The target is a HEPN domain-containing protein, and the binder is a nanobody. Both are numbered sequentially along the chains shown.

Target sequence: MRTRDVDIHKAVDYLKRAEECKNAMYRSCDEREWNASVINAVHCAIAAADAFCIWKLGIRHAGERHEDAVRLFSQTAPEDDSIRKASKHLMELLNIKSESEYGENLMKEKNAILATKHAERLFDFVQNKILK
Starting nanobody: QVQLQESGGGLVQAGGSLRLSCAASGRIDDRYLMAWFRQTPGKEREFVAAINWGDGATLYADSVKGRLTISRGNAKNTVSLQMNVLKPDDTAVYYCAAARLGRLHNPAYWGQGTQVTVSS

This is the structural model for those sequences.
């Protein structure tokens, strides 16, 4: 897994991106656009994970796959319960994303509701750590 | 200015363990990562592990995850690298480094290095 140095001041920019994706996630869900809601939930979560890694270590993943952000996030403190729980939300979102990208069927309401829950929890965790 | 001094290198048989230590002389504040890199002859220096001096967050290279552990040492201003289940491929000069957050791949300070040799 490749990493790239990032000035820690950029963490708030990544958190802003995550927040914008979160807002789009809610709007898509309200309009019953389940695929769009899941996509924005995943983007919110990955941007939040990037913000956290930049805040904690001054690095982000440099690979082409968004899943690398999950691996980097979970490595920061694998024995820390709060990081472990946050990592689980991110992993669940990637499982949902994999279904949406490689599955033959459209996302349904239950997928969007579940993705929204995971994205919210991860975003709130990260925002609280960065903005306390 | 910060000076870094590694210790604990040596010869060990495959499957064995070593503990490297790095002592920092000078001010290291919580905006720094302390890190280990290693280099074999003819190859570029490669990242091994890092720890955020402020909050203890860690990062490991994929090749060493699960076998090597970076931590703050028992002595003041020290960082340790516990190396378990060593393989001949781990043979290298190990360097301690101090890097500001956001500059891990361009550290500000380097130690002189300590040789680790793993025999088969």
């Amino acid at each position: 897994m490749r990493t790239r140095d990032v000035d820690i001041h950029k963490a708030v920019d990544y958190l802003k991106r995550a927040e914008e994706c979160k807002n789009a996630m809610y709007r898509s869900c309200d309009e019953r656009e389940w695929n769009a809601s899941v996509i924005n939930a995943v983007h919110c979560a990955i941007a939040a994970a990037d913000a956290f890694c930049i805040w904690k270590l001054g690095i982000r993943h440099a690979g082409e796959r968004h899943e690398d952000a999950v691996r980097l996030f979970s490595q920061t403190a694998p024995e820390d319960d709060s990081i472990r729980k946050a990592s689980k939300h991110l992993m669940e979102l990637l499982n949902i994303k994999s279904e949406s990208e490689y599955g033959e069927n459209l996302m349904k309401e239950k997928n969007a509701i579940l993705a929204t829950k995971h994205a919210e929890r991860l975003f709130d965790f990260v925002q609280n750590k960065i903005l306390k | 200015q910060v000076q870094l001094q590694e210790s604990g290198g040596g010869l060990v048989q495959a499957g064995g363990s070593l503990r490297l230590s790095c002592a920092a002389s000078g001010r290291i504040d919580d905006r720094y990562l302390m890190a280990w890199f290693r280099q074999t002859p003819g190859k570029e220096r490669e990242f091994v592990a890092a720890i955020n001096w402020g909050d203890g967050a860690t990062l490991y290279a994929d090749s060493v995850k699960g076998r090597l552990t970076i931590s703050r040492g028992n002595a003041k201003n020290t960082v340790s690298l516990q190396m378990n289940v060593l393989k001949p491929d781990d043979t290298a000069v190990y360097y301690c480094a101090a890097a500001r957050l956001g500059r891990l791949h361009n550290p500000a300070y380097w130690g002189q290095g300590t040789q680790v040799t793993v025999s088969s």

Everything below, structures and binding outcomes alike, comes out of computation; none of it has been measured.

The nanobody sits on a surface where two stretches of the target meet. One is the N-terminal stretch, with M1, T3, D5 and D7. The other runs through K56, L57 and I59, with T76 on a helix nearby. The patch is mixed: L57 and I59 are greasy, K56 is positive, and D5 and D7 are negative.

In the starting model, binder L33, A57 and L101 pack on L57, while L59 and L104 pack on I59. The N52 side chain hydrogen-bonds to the backbone of K56. D55 forms a salt bridge with K56, and R103 forms one with D7. The T58 backbone pairs with that of T76, and D62 holds the backbone of M1. In CDR3, the backbones of L104 and H105 both bond to D5, and the H105 side chain reaches T3.

Each mutant below is compared with the parent sequence, meaning the best design so far.

### Mutant 1: G102R

In our computational screen, G102R was predicted to weaken binding, and by a wide margin. G102, in CDR3, only grazes D5, V6, L57 and G58. With arginine there, the model no longer settles on a reliable pose. Arginine is far larger than glycine, so it may simply not fit this close to the target. The parent sequence stays.

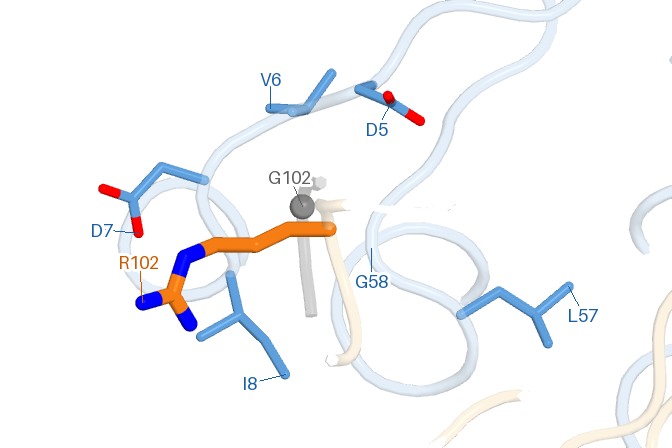
G102R near target residues D5, V6, D7, I8, L57 and G58, with the old side chain gray, the new one orange and the target blue. In every panel, a dashed line is a polar contact in that particular model; only those that persist from model to model count as bonds in the text.

### Mutant 2: L101V + G102T

Here's what L101V + G102T does to this binder: by prediction, it lowers affinity sharply. L101 packs on L57, and its neighbor G102 makes only light contact. The mutant has no dependable pose. Valine is smaller than leucine and may cover L57 less well, but the two changes came together and neither can be blamed alone. The parent sequence stays.

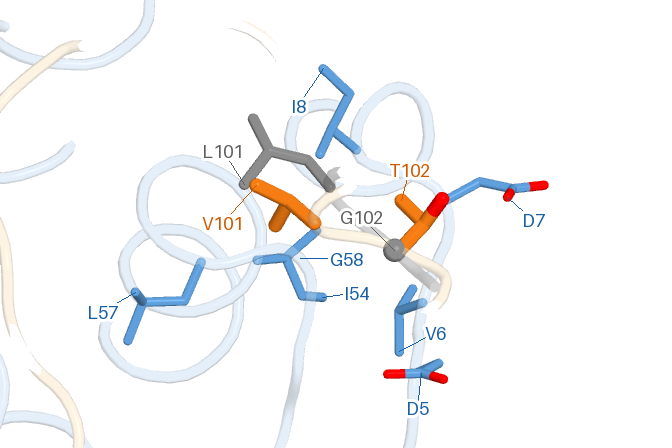
L101V and G102T laid onto the earlier pose, near target residues D5, V6, D7, I8, I54, L57 and G58.

### Mutant 3: N52H + N106G

As a result of N52H + N106G, predicted affinity decreases by a large step. In CDR2, the N52 side chain bonds to the backbone of K56; in CDR3, N106 just brushes D5. The mutant's pose is unresolved. Histidine is polar too, so the contacts don't explain the size of the loss. The parent sequence stays.

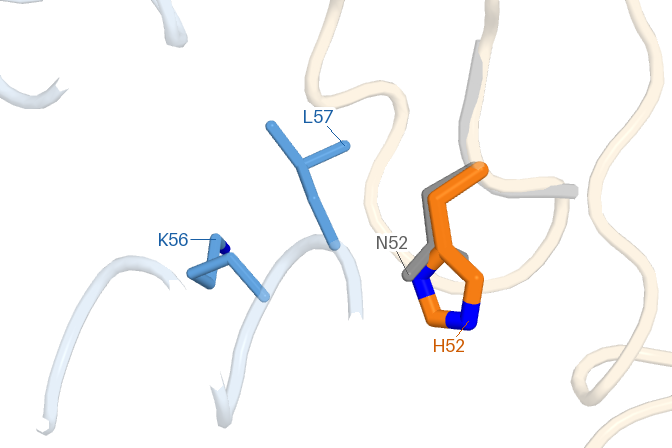
N52H laid onto the earlier pose, near target residues K56 and L57.

### Mutant 4: D55Q + L101M + R103H

Here D55Q + L101M + R103H is examined. Binding to the target is predicted to be enhanced by it. Q55 trades the salt bridge with K56 for a hydrogen bond, and also packs on K56 and the target's W55. M101 now covers I8 and K56 as well as L57. H103 gives up the salt bridge with D7 and merely grazes D5. Elsewhere, T58 loses its bond with T76, and H105 its bond to T3. Methionine's long, greasy side chain may help repay these losses, though the trio can't be separated. All three changes carry forward.

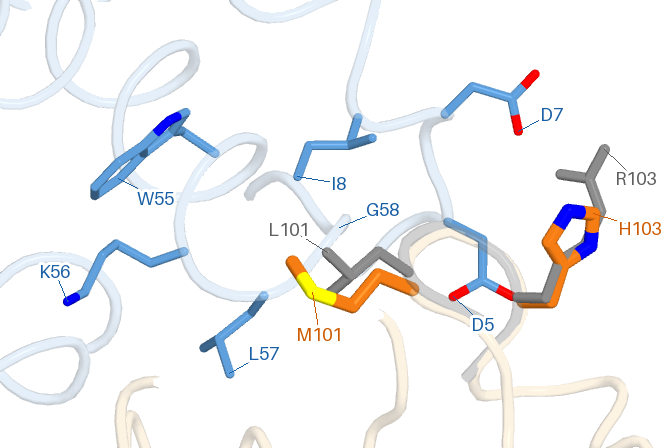
L101M and R103H near target residues D5, D7, I8, W55, K56, L57 and G58.

### Mutant 5: L33F + L104P

One would expect the L33F + L104P variant, compared with the parent sequence, to bind the target more weakly. L33, in CDR1, packs on L57, while the L104 backbone bonds to D5. Neither contact can be followed into the mutant, whose pose is uncertain. Proline's rigid ring may disturb the backbone at 104, but L33F could be equally responsible. The parent sequence stays.

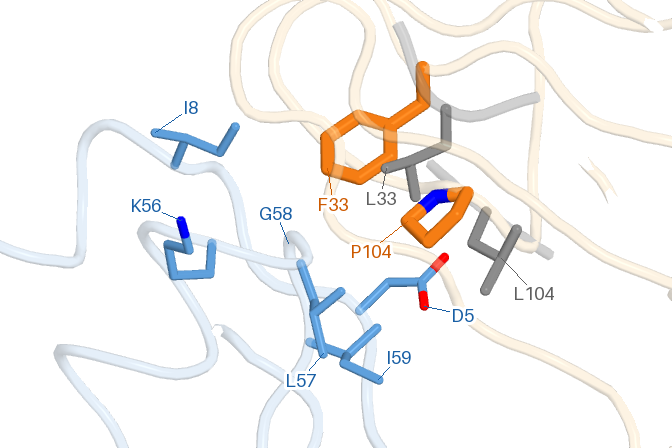
L33F and L104P near target residues D5, I8, K56, L57, G58 and I59.

### Mutant 6: N52W

In our computational screen, N52W was predicted to strengthen binding. The N52 side chain bonded to the backbone of K56; W52 bonds to the backbone of L57 instead, and packs on L57 and I59. Its neighbors adjust: Q55 now bonds to the backbone of K56, A57 swaps K56 for Q75, and the T58 backbone bonds to Q75. L33 loses L57. This is a single change, so the gain belongs to it, probably because a large aromatic ring suits two greasy residues. N52W carries forward.

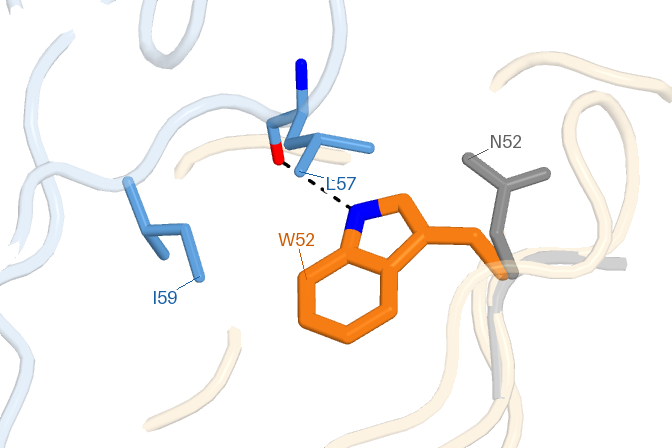
N52W, with the old binder laid onto the new pose, near target residues L57 and I59.

### Mutant 7: W53L + T58V + G102S

Here's what W53L + T58V + G102S does to this binder: it is predicted to lower affinity severely. W53 has no steady contact with the target, the T58 backbone bonds to Q75, and G102 touches the surface lightly. No trustworthy pose emerges, and these contacts don't show which change does the harm. The parent sequence stays.

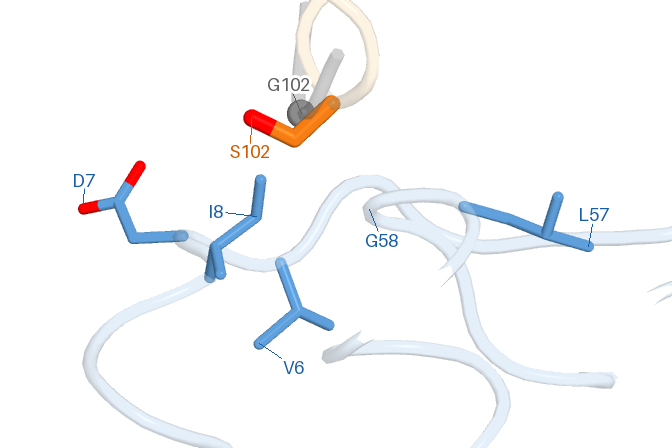
G102S laid onto the earlier pose, near target residues V6, D7, I8, L57 and G58.

### Mutant 8: T58V + G102S

As a result of T58V + G102S, predicted affinity again decreases greatly. This is the previous mutant with W53 left alone, so W53L isn't needed for the loss. The pose is still unsettled. Valine lacks threonine's hydroxyl, but the T58 bond to Q75 comes from the backbone, so the contacts leave the result unexplained. The parent sequence stays.

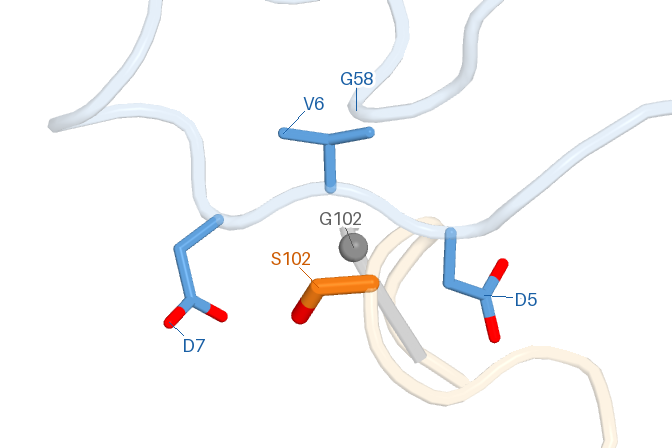
G102S laid onto the earlier pose, near target residues D5, V6, D7 and G58.

### Mutant 9: W52R + L104D + N106H

Here W52R + L104D + N106H is examined. Binding to the target is predicted to be strongly diminished by it. W52 packs on L57 and I59, the L104 backbone bonds to D5, and N106 skims D5. The mutant yields no clear pose. An aspartate at 104 brings negative charge close to the target's own D5, which may repel it, though the other two changes share the blame. The parent sequence stays.

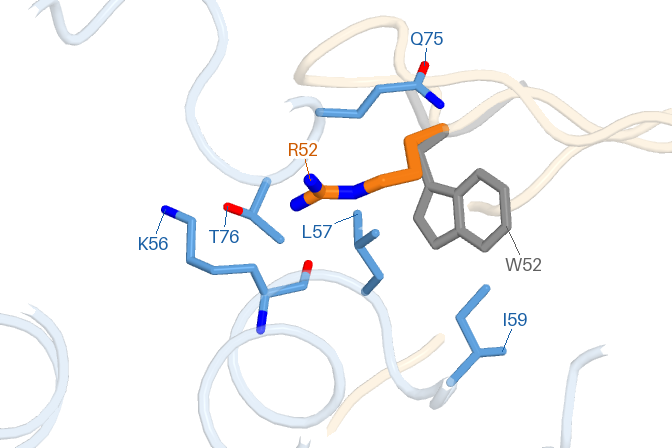
W52R laid onto the earlier pose, near target residues K56, L57, I59, Q75 and T76.

### Mutant 10: A57G + L59F + L104T

One would expect the A57G + L59F + L104T variant, compared with the parent sequence, to bind the target much more weakly. A57 packs on L57 and Q75, L59 packs on M1 and T3, and the L104 backbone holds D5. The model can't place the mutant with confidence. Phenylalanine is bulkier than leucine and may crowd M1 and T3, but nothing isolates it. The parent sequence stays.

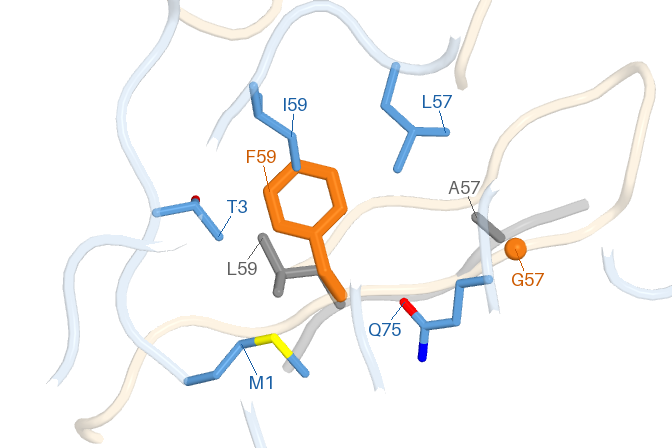
A57G and L59F near target residues M1, T3, L57, I59 and Q75.

### Mutant 11: R100E + G102S

In our computational screen, R100E + G102S was predicted to strengthen binding. Position 100 has no steady contact before or after. At 102, glycine's light touch becomes a pair of side-chain hydrogen bonds to the backbones of V6 and I8, and H105 regains its bond to T3. Serine is small and polar, which may suit this spot. Yet G102S also appeared in mutants 7 and 8, both with T58V, so its effect may depend on its partners. Both changes carry forward.

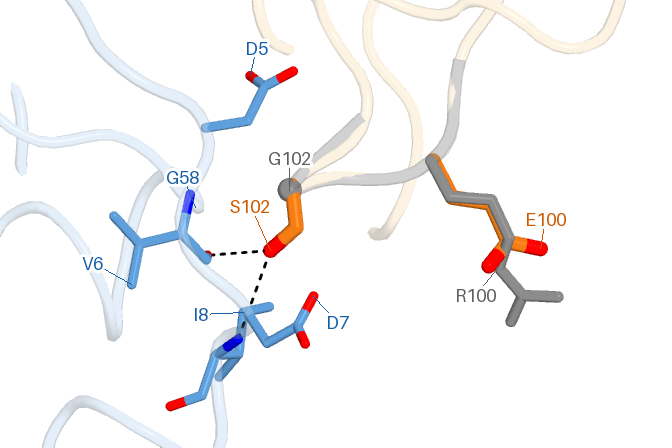
R100E and G102S near target residues D5, V6, D7, I8 and G58.

### Mutant 12: R31Y

Here's what R31Y does to this binder: by prediction, it lowers affinity markedly. R31, in CDR1, has no steady contact with the target, and the mutant has no firm pose. The contacts offer no explanation. The parent sequence stays.

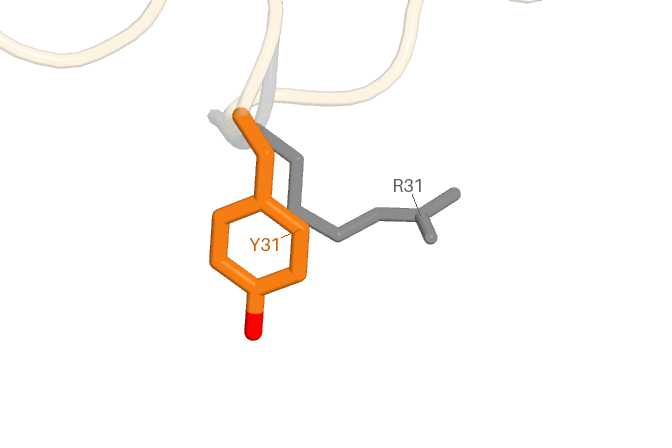
R31Y laid onto the earlier pose, with no target residue close enough to be drawn.

### Mutant 13: W52N + S102G + H103R

As a result of W52N + S102G + H103R, predicted affinity decreases heavily. These changes restore the starting residues at three positions, and this time the pose can be read. N52 bonds to the backbone of K56 but no longer packs on L57 and I59. G102 loses the bonds to V6 and I8. R103 only grazes D5, without its old salt bridge to D7. L33 does regain L57, which isn't enough. Losing tryptophan's greasy bulk probably matters, in line with mutant 6. The parent sequence stays.

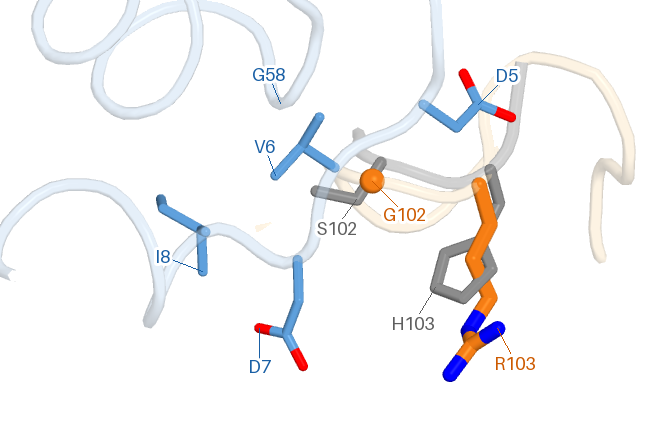
S102G and H103R near target residues D5, V6, D7, I8 and G58.

### Mutant 14: L59N + H105S

Here L59N + H105S is examined. Binding to the target is predicted to be much diminished by it. L59 packs on M1 and T3; H105 bonds to T3 through its side chain and to D5 through its backbone. The mutant's pose is unreliable. Polar asparagine probably suits M1 less well than leucine, but H105S may matter as much. The parent sequence stays.

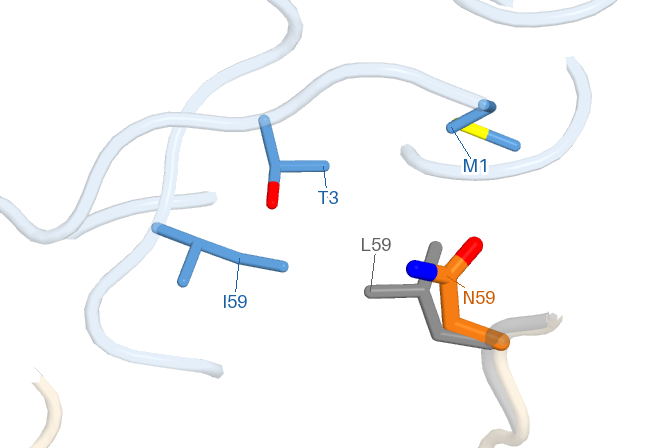
L59N laid onto the earlier pose, near target residues M1, T3 and I59.

### Mutant 15: R31Y + T58V + A108E

One would expect the R31Y + T58V + A108E variant, compared with the parent sequence, to bind the target more weakly. Positions 31 and 108 lack steady contacts before and after. V58 only skims Q75, and the backbone bond is gone. Q55 no longer packs on K56 and L57, and L59 loses T3. Nonpolar valine may be a poorer neighbor for polar Q75, though the changes can't be separated. The parent sequence stays.

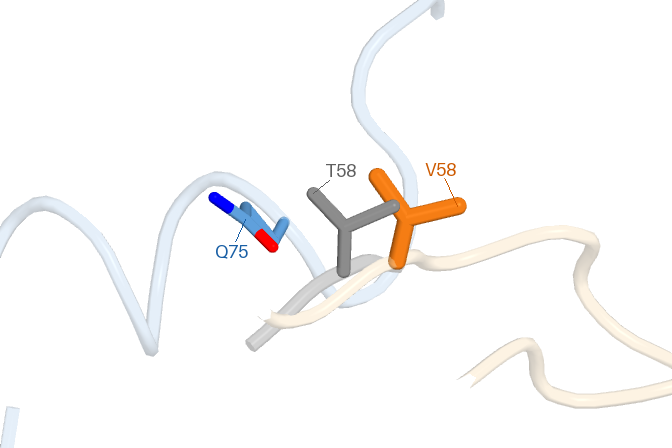
T58V near target residue Q75.

### Mutant 16: Q55N + M101T

In our computational screen, Q55N + M101T was predicted to weaken binding. N55 keeps the bond to the backbone of K56 but loses the packing on K56 and L57. T101 only grazes I8 and L57, where M101 packed. T58 loses its bond to Q75, and Y60 its backbone pairing with M1; H105 gains packing on the target's R4. Both new side chains are shorter, which probably costs contact. The parent sequence stays.

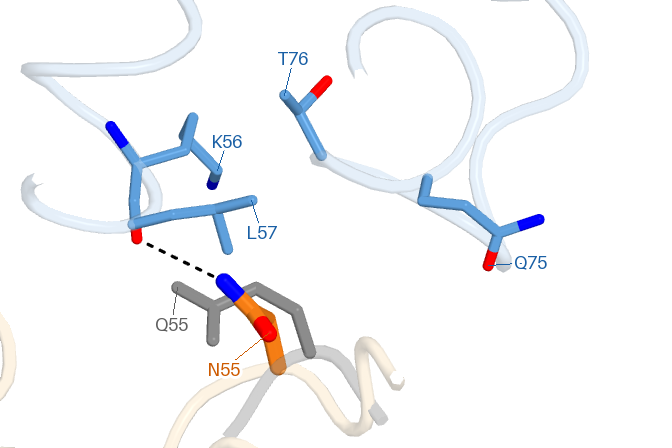
Q55N near target residues K56, L57, Q75 and T76.

### Mutant 17: S102R + L104P + H105N

Here's what S102R + L104P + H105N does to this binder: its predicted affinity drops steeply. S102 bonds to the backbones of V6 and I8, the L104 backbone to D5, and H105 to both T3 and D5. The mutant gives no settled pose. Arginine's bulk at 102 is again a plausible problem, as in mutant 1, but it isn't isolated here. The parent sequence stays.

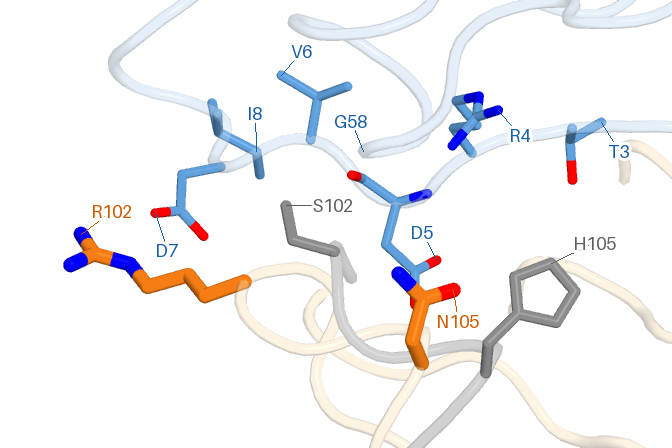
S102R and H105N laid onto the earlier pose, near target residues T3, R4, D5, V6, D7, I8 and G58.

### The best design

The best design is the product of mutants 4, 6 and 11, carrying N52W, D55Q, R100E, L101M, G102S and R103H. It is predicted to bind far better than the start, with moderate confidence in its modelled interface.

Final nanobody: QVQLQESGGGLVQAGGSLRLSCAASGRIDDRYLMAWFRQTPGKEREFVAAIWWGQGATLYADSVKGRLTISRGNAKNTVSLQMNVLKPDDTAVYYCAAAEMSHLHNPAYWGQGTQVTVSS

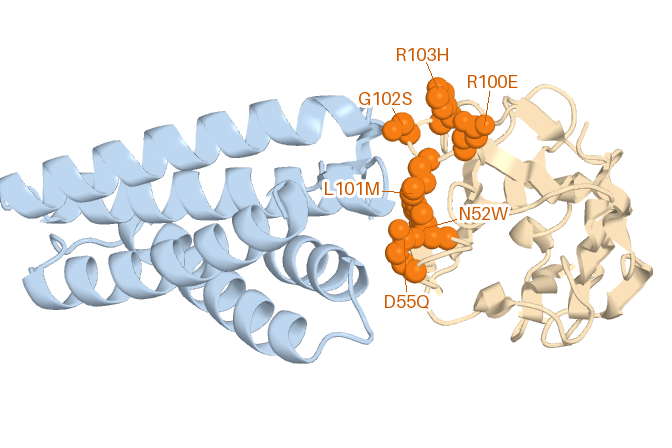
The whole final complex, target pale blue and binder pale orange, with the side chains that differ from the start as orange spheres.

### What this target favors

The predictions favor a large aromatic at 52, lying on L57 and I59. This is the best-supported lesson, since N52W was tried alone. Histidine, arginine and a return to asparagine all fared worse, though always in company.

Around it, they favor long side chains that combine reach with some greasy surface: glutamine at 55 for K56 and L57, and methionine at 101 for I8 and L57. Shorter replacements at both positions did worse together.

At 102, keep the side chain small. Serine can bond to the backbones of V6 and I8, but it succeeded only beside R100E. Arginine failed alone, and threonine failed beside L101V.

Leucine at 59 and 104 and histidine at 105 hold the N-terminal stretch, M1 to D5. Every replacement tried there lost ground, always alongside other changes. Threonine at 58 is also best kept, with the same doubt.

Avoid bulk at 102 and, more tentatively, negative charge at 104 near D5. Be careful, too, with residues that seem idle: R31Y alone was predicted to be costly, for reasons the contacts don't reveal. One weakness remains in the best design, where the binder's K65 sits near R65 and R71 of the target, all positively charged.